# Editing a minibinder against Vibrio cellulose synthase

A phenylalanine with aspartates close on either side stands out at this site on Vibrio cellulose synthase, a surface built mostly of strands. Facing it is a 68-residue minibinder with two helices.

Target sequence (possibly one domain of the protein): MALKPTIYKFRVSLTDLNRDYFDNFQLTVAQHPSETLTRLAARLIAFCHSAEPDLQFTKGLSSIEEPDIWTRSLTDDIEHWIEVGEPDSERIKKASRLSKKLSIYSFNTKSDAWWKQQSTAISRYANRVYQLDNEGVEAFAALMTRTMDVSVMLTGSDFYIEASGESVQVSMSTLFDSSDA

Starting binder: MSSSFNLSSFSSPENIEEFLRQFQLLLEEIERLFKEKGYSEEKLKSAQDNLLRFARAQLKQFEREEKQ

In silico complex, binder last:
């Protein structure tokens, strides 16, 4: 019998000035017992950055056949596959065959080493690779509660987040963009 | 463009006046953008509330850091 996930409920108000996108989301997100709060925070940040009406979290951690977050067409084709973490290139190659667009949001302290080792291979298959500022993600993770309201504003390469009366800034870098050829 | 704002440089208490100036410009830009794009008043209110929540939290953080 697997341990039960912890359920988080977020009411997110998103203001994305980079895309002129404004929306509100009521999200129910399962945290697997082995998932850190930092990874949960990174998943929520990635969701906000890629937000669109049909975006959804999947069942969560460690699914071989599912990303962390995706959009699907009316015929269940995967339009956008989103990975949160530092996947190896073999996983990314397989994911690229299952989806039309593939994005990665790296957030761990090992992100630079991971990218140095994996970038050549991953760049063959991924469309976008981002690096979230680990310190900022950790700061957001420290605010996590089972039920919370989150205000997120994106402008430039930064997330300006308010939750529980606290402000957090998360910076993001683009490590690879396939359209920059 | 005119939406090229950098709020990260204003995390220091010494820059609170510039933070407020940039915040006001951002509120004005959001109003202009919503008028231009025809977004609903509900979405406009939501975006303004987001900015106000962040600003209020940031000002409180400036206050705490200044007090030491």
């Amino acid at each position: 019998m697997a341990l039960k996930p912890t359920i988080y409920k977020f009411r997110v108000s998103l203001t994305d000035l980079n895309r002129d996108y404004f929306d509100n989301f009521q999200l129910t997100v399962a945290q697997h017992p082995s998932e850190t709060l930092t990874r949960l925070a990174a998943r929520l940040i990635a969701f906000c950055h890629s937000a669109e009406p049909d975006l959804q979290f999947t069942k969560g951690l460690s699914s071989i056949e599912e990303p962390d977050i995706w959009t699907r067409s009316l015929t269940d084709d995967i339009e956008h596959w989103i990975e949160v973490g530092e996947p190896d290139s073999e996983r990314i190659k397989k994911a690229s065959r299952l989806s039309k667009k593939l994005s990665i949001y790296s957030f761990n302290t090992k992100s630079d080493a991971w990218w140095k080792q994996q970038s050549t291979a991953i760049s063959r298959y991924a469309n976008r690779v981002y690096q979230l500022d680990n310190e900022g993600v950790e700061a957001f993770a420290a605010l996590m509660t089972r039920t919370m309201d989150v205000s997120v504003m994106l402008t430039g390469s930064d997330f300006y987040i308010e939750a529980s009366g606290e402000s957090v800034q998360v910076s993001m870098s683009t490590l690879f963009d396939s359209s920059d050829a | 463009m005119s939406s090229s704002f950098n709020l990260s440089s204003f995390s220091s208490p010494e820059n609170i006046e510039e933070f407020l100036r940039q915040f006001q410009l951002l509120l004005e830009e959001i109003e202009r953008l919503f008028k231009e794009k025809g977004y609903s008043e509900e979405k406009l209110k939501s975006a303004q509330d987001n900015l106000l929540r962040f600003a209020r939290a940031q000002l409180k953080q400036f206050e705490r850091e200044e007090k030491q």

All structures and effects on binding described here come from computation, with no experiment behind them.

At the start, the binder's opening loop lies against target Y160, its first helix meets target L17, D20, F22 and M153, and its second helix crosses the strands from target S13 to S167. Every edit is to the binder. Each variant is compared with the baseline, the best design up to that point.

## N6→S

What does N6→S do in the opening loop?

Prediction: It is expected to leave binding about the same. Asparagine and serine both merely graze target Y160, so the amide seems to contribute little. The baseline stays.

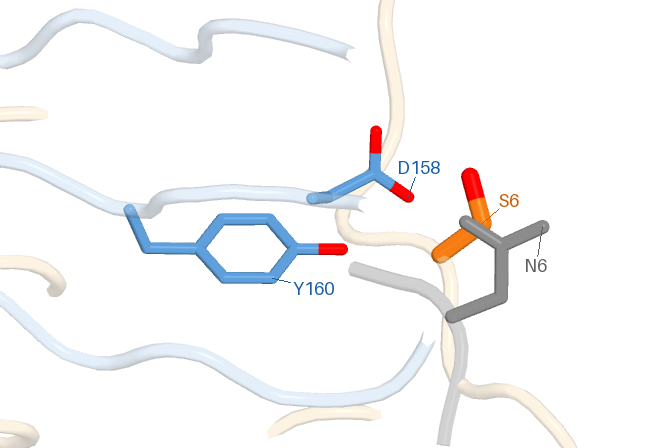
N6→S near target D158 and Y160, with the old side chain gray, the new one orange and target residues blue. Only one of the repeated predictions is pictured each time, with dashes for its possible hydrogen bonds; a bond that most other predictions lack is treated as absent in the text.

## S8→Q

How does S8→Q fare in the same loop?

Prediction: The edit is predicted to be tolerated. The backbone hydrogen bond from binder S8 to target Y160 gives way to faint contact with target Y160 and Q169, and binder N50 loses a backbone bond to target S151. Neither bond appears essential. The baseline keeps serine.

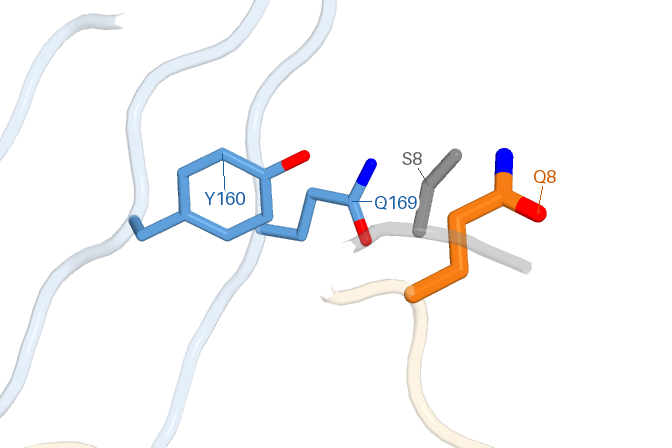
S8→Q with target Y160 and Q169.

## K35→R

Does K35→R matter in the first helix?

Prediction: Modelled binding hardly changes. Both side chains are positively charged, and neither keeps a lasting hold on the target. The edit is not carried forward.

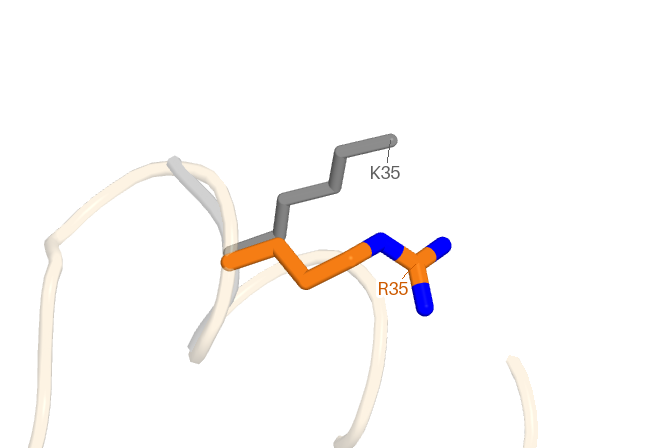
K35→R, with no target residue near enough to draw.

## F5→Y

What follows from F5→Y in the opening loop?

Prediction: This is predicted to be tolerated. The phenylalanine only brushes target T155, and the tyrosine finds no regular partner. With the ring so loosely engaged, an added hydroxyl probably has little to disturb. The baseline is unchanged.

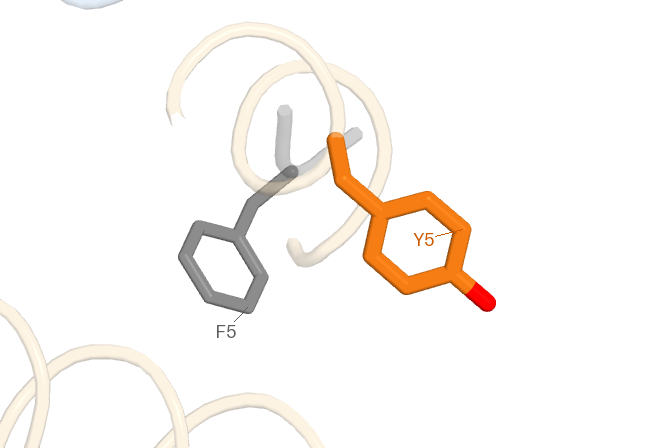
F5→Y, with the old binder laid onto the new pose and no target residue close enough to draw.

## L33→N, R53→V, F54→Y and A57→E

What happens with L33→N in the first helix and R53→V, F54→Y and A57→E in the second?

Prediction: Together they are predicted to diminish binding greatly, and the variant cannot be placed reliably. In the baseline, binder L33 rests on target D20, R53 forms a salt bridge with target E162, F54 covers target Y160, I161 and S167, and A57 meets target E166 and S167. Losing the salt bridge or adding an acid near target glutamates could hurt, but the edits cannot be separated. All are dropped.

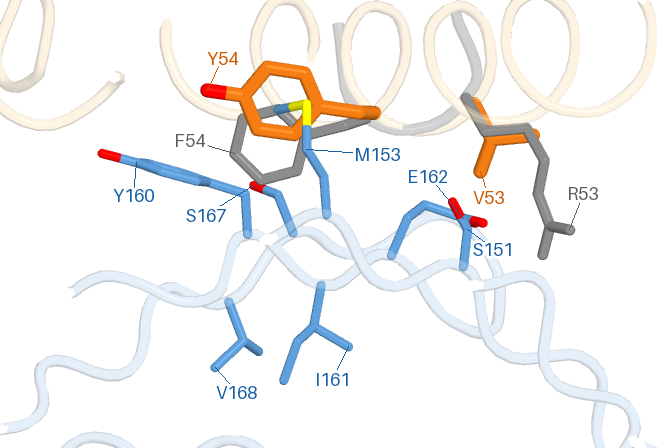
F54→Y and R53→V, laid onto the earlier pose, near target Y160, I161, E162 and S167.

## Y39→L

What does Y39→L do in the loop between the helices?

Prediction: It is predicted to boost binding. The tyrosine leans on target F22 and hydrogen-bonds to the backbone of target D20; leucine gives up the bond but keeps the ring contact. Nonpolar packing may matter more here than the hydroxyl. Elsewhere, binder F5 and F10 settle against target T155 and Y160 while a few other contacts lapse, so the gain may be partly indirect. L39 joins the baseline.

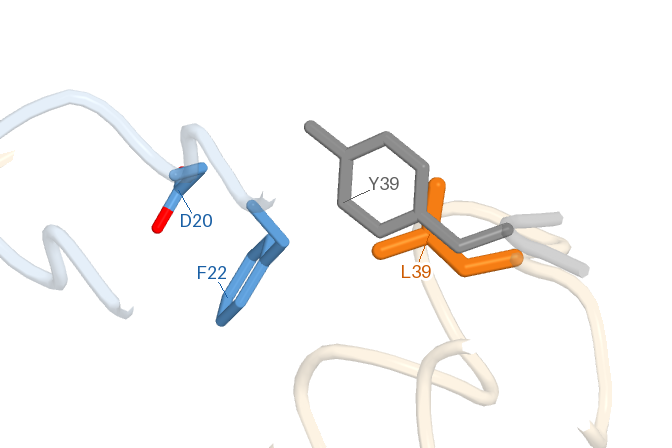
Y39→L with target D20 and F22.

## S46→F

How does the second helix take S46→F?

Prediction: The edit is predicted to be strongly advantageous. Serine offers a hydrogen bond to target S13, whereas phenylalanine spreads across target S13, L14, F22, D23 and N24. The ring probably covers surface that serine is too small to reach, and gives target F22 an aromatic neighbour. Binder F34 and K37 also gain contacts with target L17. F46 is carried forward.

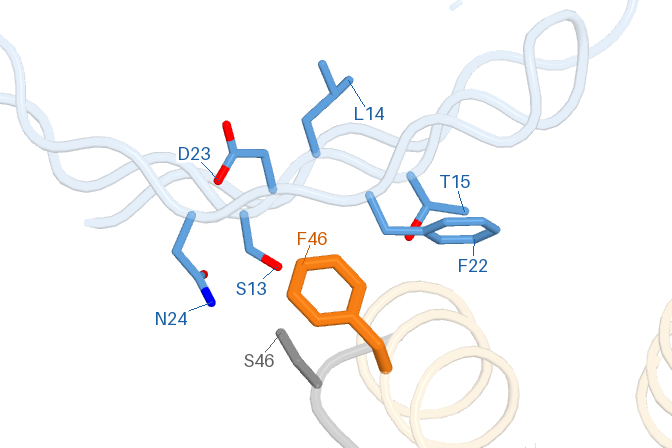
S46→F among target S13, L14, F22, D23 and N24.

## K43→L

What comes of K43→L, a turn earlier in that helix?

Prediction: Binding is predicted to diminish sharply. Lysine lies against target F22, but leucine meets target D23 instead, and the binder sits differently, with its F5 and F34 leaving target L17. Lysine's flexible chain and charged tip plausibly suit a ring flanked by acids better than a branched hydrocarbon does. K43 stays.

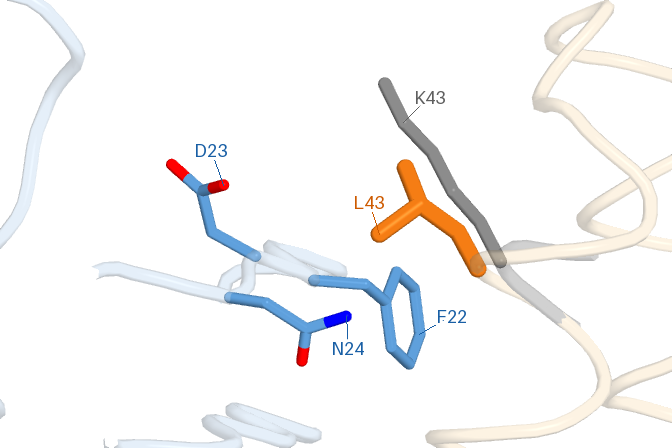
K43→L near target F22, D23 and N24, with the old binder laid onto the new pose.

## A47→G

What is the effect of A47→G in the second helix?

Prediction: It is predicted to be very damaging. Alanine lightly touches target T15, F22 and M153, and glycine no longer reaches F22. Binder F5 also loses its backbone bond to target T155. These small changes hardly explain so large a drop; glycine's tendency to loosen helices may contribute. The baseline keeps alanine.

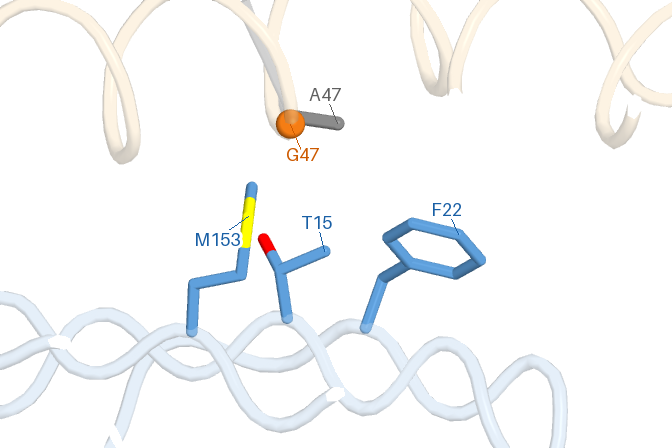
A47→G with target T15, F22 and M153.

## L39→V

How does L39→V fare in the connecting loop?

Prediction: A large loss of binding is predicted. Leucine now rests on target D20 and F22, while the shorter valine holds on to neither. Binder K37 and N50 also lose hydrogen bonds to target L17 and S13. Reach seems to matter, since both tyrosine and leucine extend to target F22. L39 is retained.

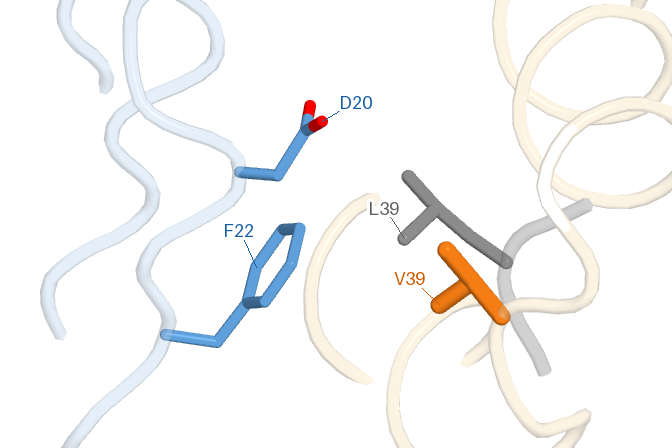
L39→V with target D20 and F22.

## S8→A, A47→D, N50→I and K60→L

What do S8→A in the opening loop and A47→D, N50→I and K60→L in the second helix do together?

Prediction: The set is predicted to diminish binding severely. Binder N50 hydrogen-bonds to target S13, T15 and S151; isoleucine cannot, and lies against target E162 as the binder repositions. Binder D47 gains a bond to target T15, while positions 8 and 60 are marginal before and after. The lost asparagine network is a likely but unisolated cause. None is kept.

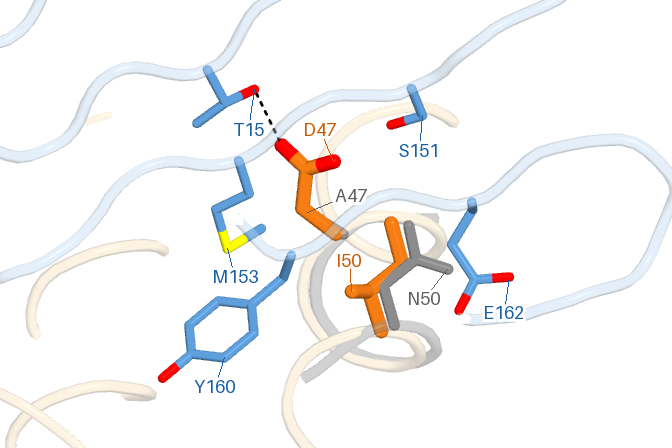
N50→I and A47→D near target T15, S151, M153 and E162, with the old binder laid onto the new pose.

## A57→I

What does A57→I do further along the second helix?

Prediction: It is predicted to be highly damaging, and no trustworthy binding arrangement emerges. Alanine fits against target E166 and S167. The helix presumably runs too close to this strand for a bulky branched residue, which also fits the earlier result for the set containing A57→E. Alanine stays.

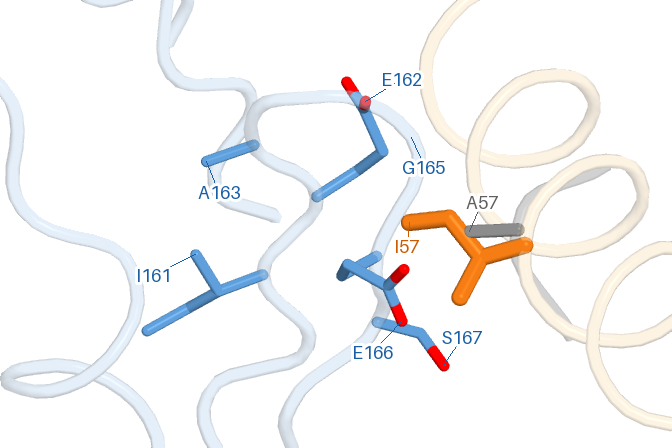
A57→I, laid onto the earlier pose, near target E162, G165, E166 and S167.

## S8→A, K43→L, R53→K and A57→V

What happens when S8→A accompanies K43→L, R53→K and A57→V in the second helix?

Prediction: Predicted binding falls steeply, and the binder's placement is uncertain. The baseline has binder K43 against target F22, R53 paired with target E162, and A57 close to target E166 and S167; S8 is peripheral. K43→L is unfavorable alone, and valine may crowd position 57, so little can be concluded about R53→K. The baseline stands.

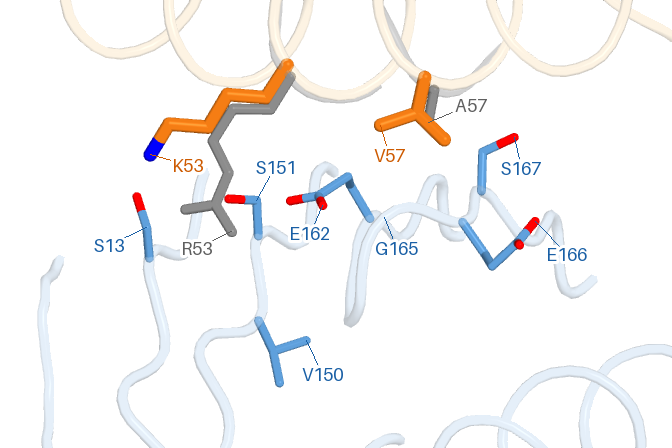
A57→V and R53→K near target S151, E162, E166 and S167.

## F5→Y

What does F5→Y do on the present baseline?

Prediction: Here it is predicted to diminish binding. Binder F5 now nestles against target L17 and T155, with a backbone hydrogen bond to T155. Tyrosine keeps the packing but loses that bond, and binder K37 loses its bond to target L17. The hydroxyl, harmless when the ring was loose, may be harder to accommodate once the loop is engaged. F5 stays.

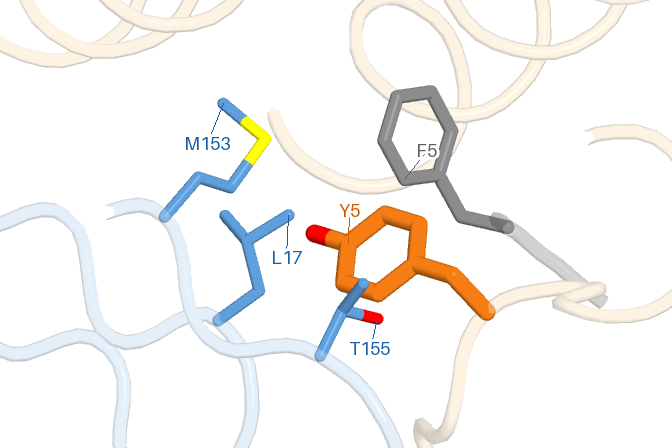
F5→Y with target L17, M153 and T155.

## K37→R, F46→L, A47→P and L51→Q

How does K37→R in the first helix fare with F46→L, A47→P and L51→Q in the second?

Prediction: The combination is predicted to be severely damaging and yields no dependable model of the complex. It alters binder K37, which salt-bridges target D20, shrinks the ring beside target F22, and replaces A47 and L51, which skim target M153. Proline may well break the helix, though no edit can be singled out. All are discarded.

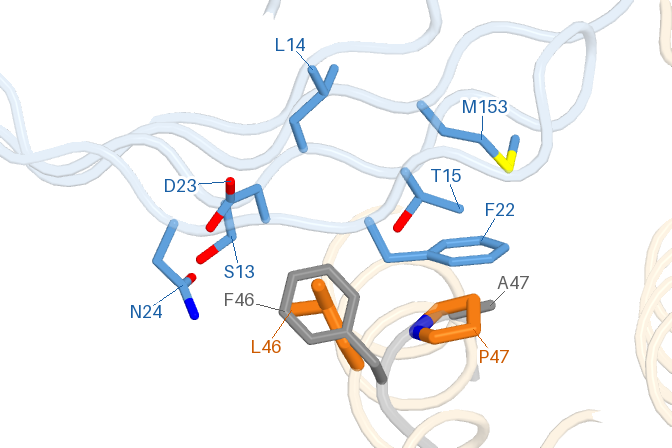
F46→L and A47→P near target S13, T15, F22, N24 and M153.

## S2→E, I30→L, Q58→R and K60→R

What follows from S2→E in the opening loop, I30→L in the first helix, and Q58→R and K60→R in the second?

Prediction: The set is predicted to be advantageous. Binder position 30 moves from grazing target M153 to resting on target L17, a natural nonpolar pairing. Position 2 stays free of the target, R58 touches target S167 more lightly than glutamine did, and R60 just reaches target G165. Better packing, or attraction between the arginines and nearby target glutamates, could help, but neither is isolated. All enter the baseline.

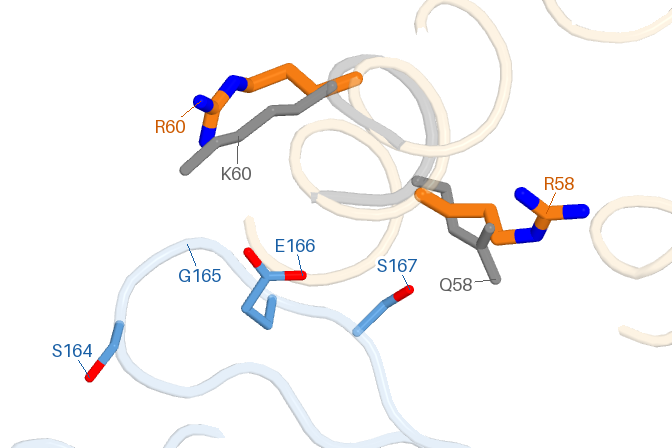
K60→R and Q58→R near target S164, G165, E166 and S167.

## L7→M

Does L7→M matter in the opening loop?

Prediction: It is predicted to be tolerated. Leucine lies against target Y160 and bonds to it through the binder's backbone. Methionine loses that bond but spreads over target M153, T155 and Y160, so the changes may offset each other. The baseline keeps L7.

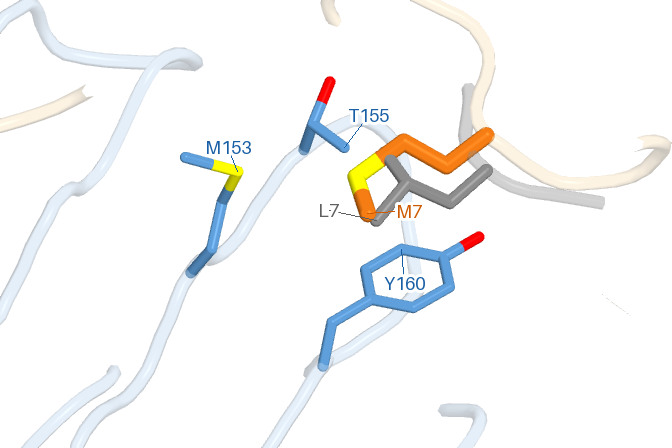
L7→M with target M153, T155 and Y160.

## L7→H, F54→N, R58→E and R60→Q

What comes of L7→H in the opening loop with F54→N, R58→E and R60→Q in the second helix?

Prediction: These edits are predicted to diminish binding substantially. Binder H7 still touches target Y160 but loses the backbone bond. Binder N54 hydrogen-bonds to target Y160 and S167 but gives up the ring's contact with target I161. Binder E58 bonds to target S167 as Q61 lets go, and position 60 remains marginal. The new bonds apparently cannot make up for lost nonpolar surface and positive charge, though each edit's share is unknown. None is adopted.

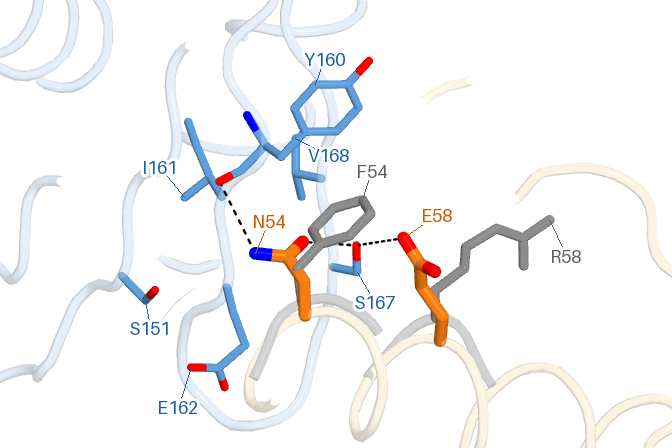
F54→N and R58→E near target Y160, I161, E162 and S167.

## The resulting design

The best design carries S2→E, I30→L, Y39→L, S46→F, Q58→R and K60→R. It is predicted to bind far better than the starting binder, with a confidently modelled interface.

Final binder: MESSFNLSSFSSPENIEEFLRQFQLLLEELERLFKEKGLSEEKLKFAQDNLLRFARARLRQFEREEKQ

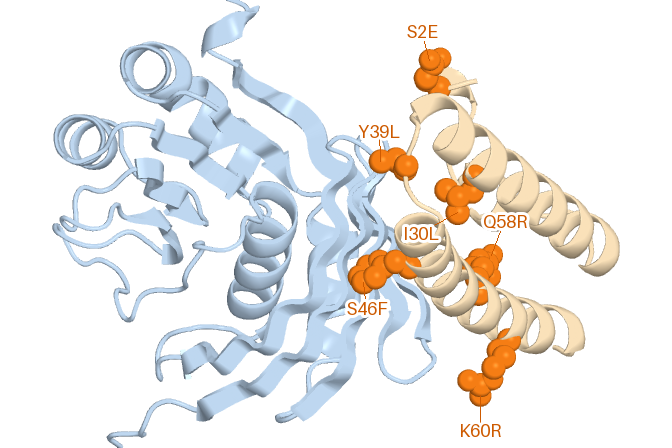
The final complex, with the target pale blue, the binder pale orange and side chains that differ from the start as orange spheres.

## What does this target want from a binder?

The predictions favor surrounding target F22 with an aromatic ring at binder position 46, leucine at 39 and lysine at 43, alongside F34. Binder F5, L30 and F34 cover target L17, while L7 and F54 lie against target Y160, where position 7 also accepts methionine.

Polar residues sit where they have partners: binder N50 with target S13, T15 and S151, K37 with target D20, R53 beside target E162, Q61 with target S167, and R64 with target E166. These roles rest on modelled contacts and combined edits, so they are less certain.

The predictions also favor alanine at binder positions 47 and 57. They argue against glycine at 47, bulk at 57, valine at 39, leucine at 43, and tyrosine at 5 once that loop is engaged. Extra hydrogen bonds do not guarantee a predicted gain; the largest comes from trading one for broad aromatic contact.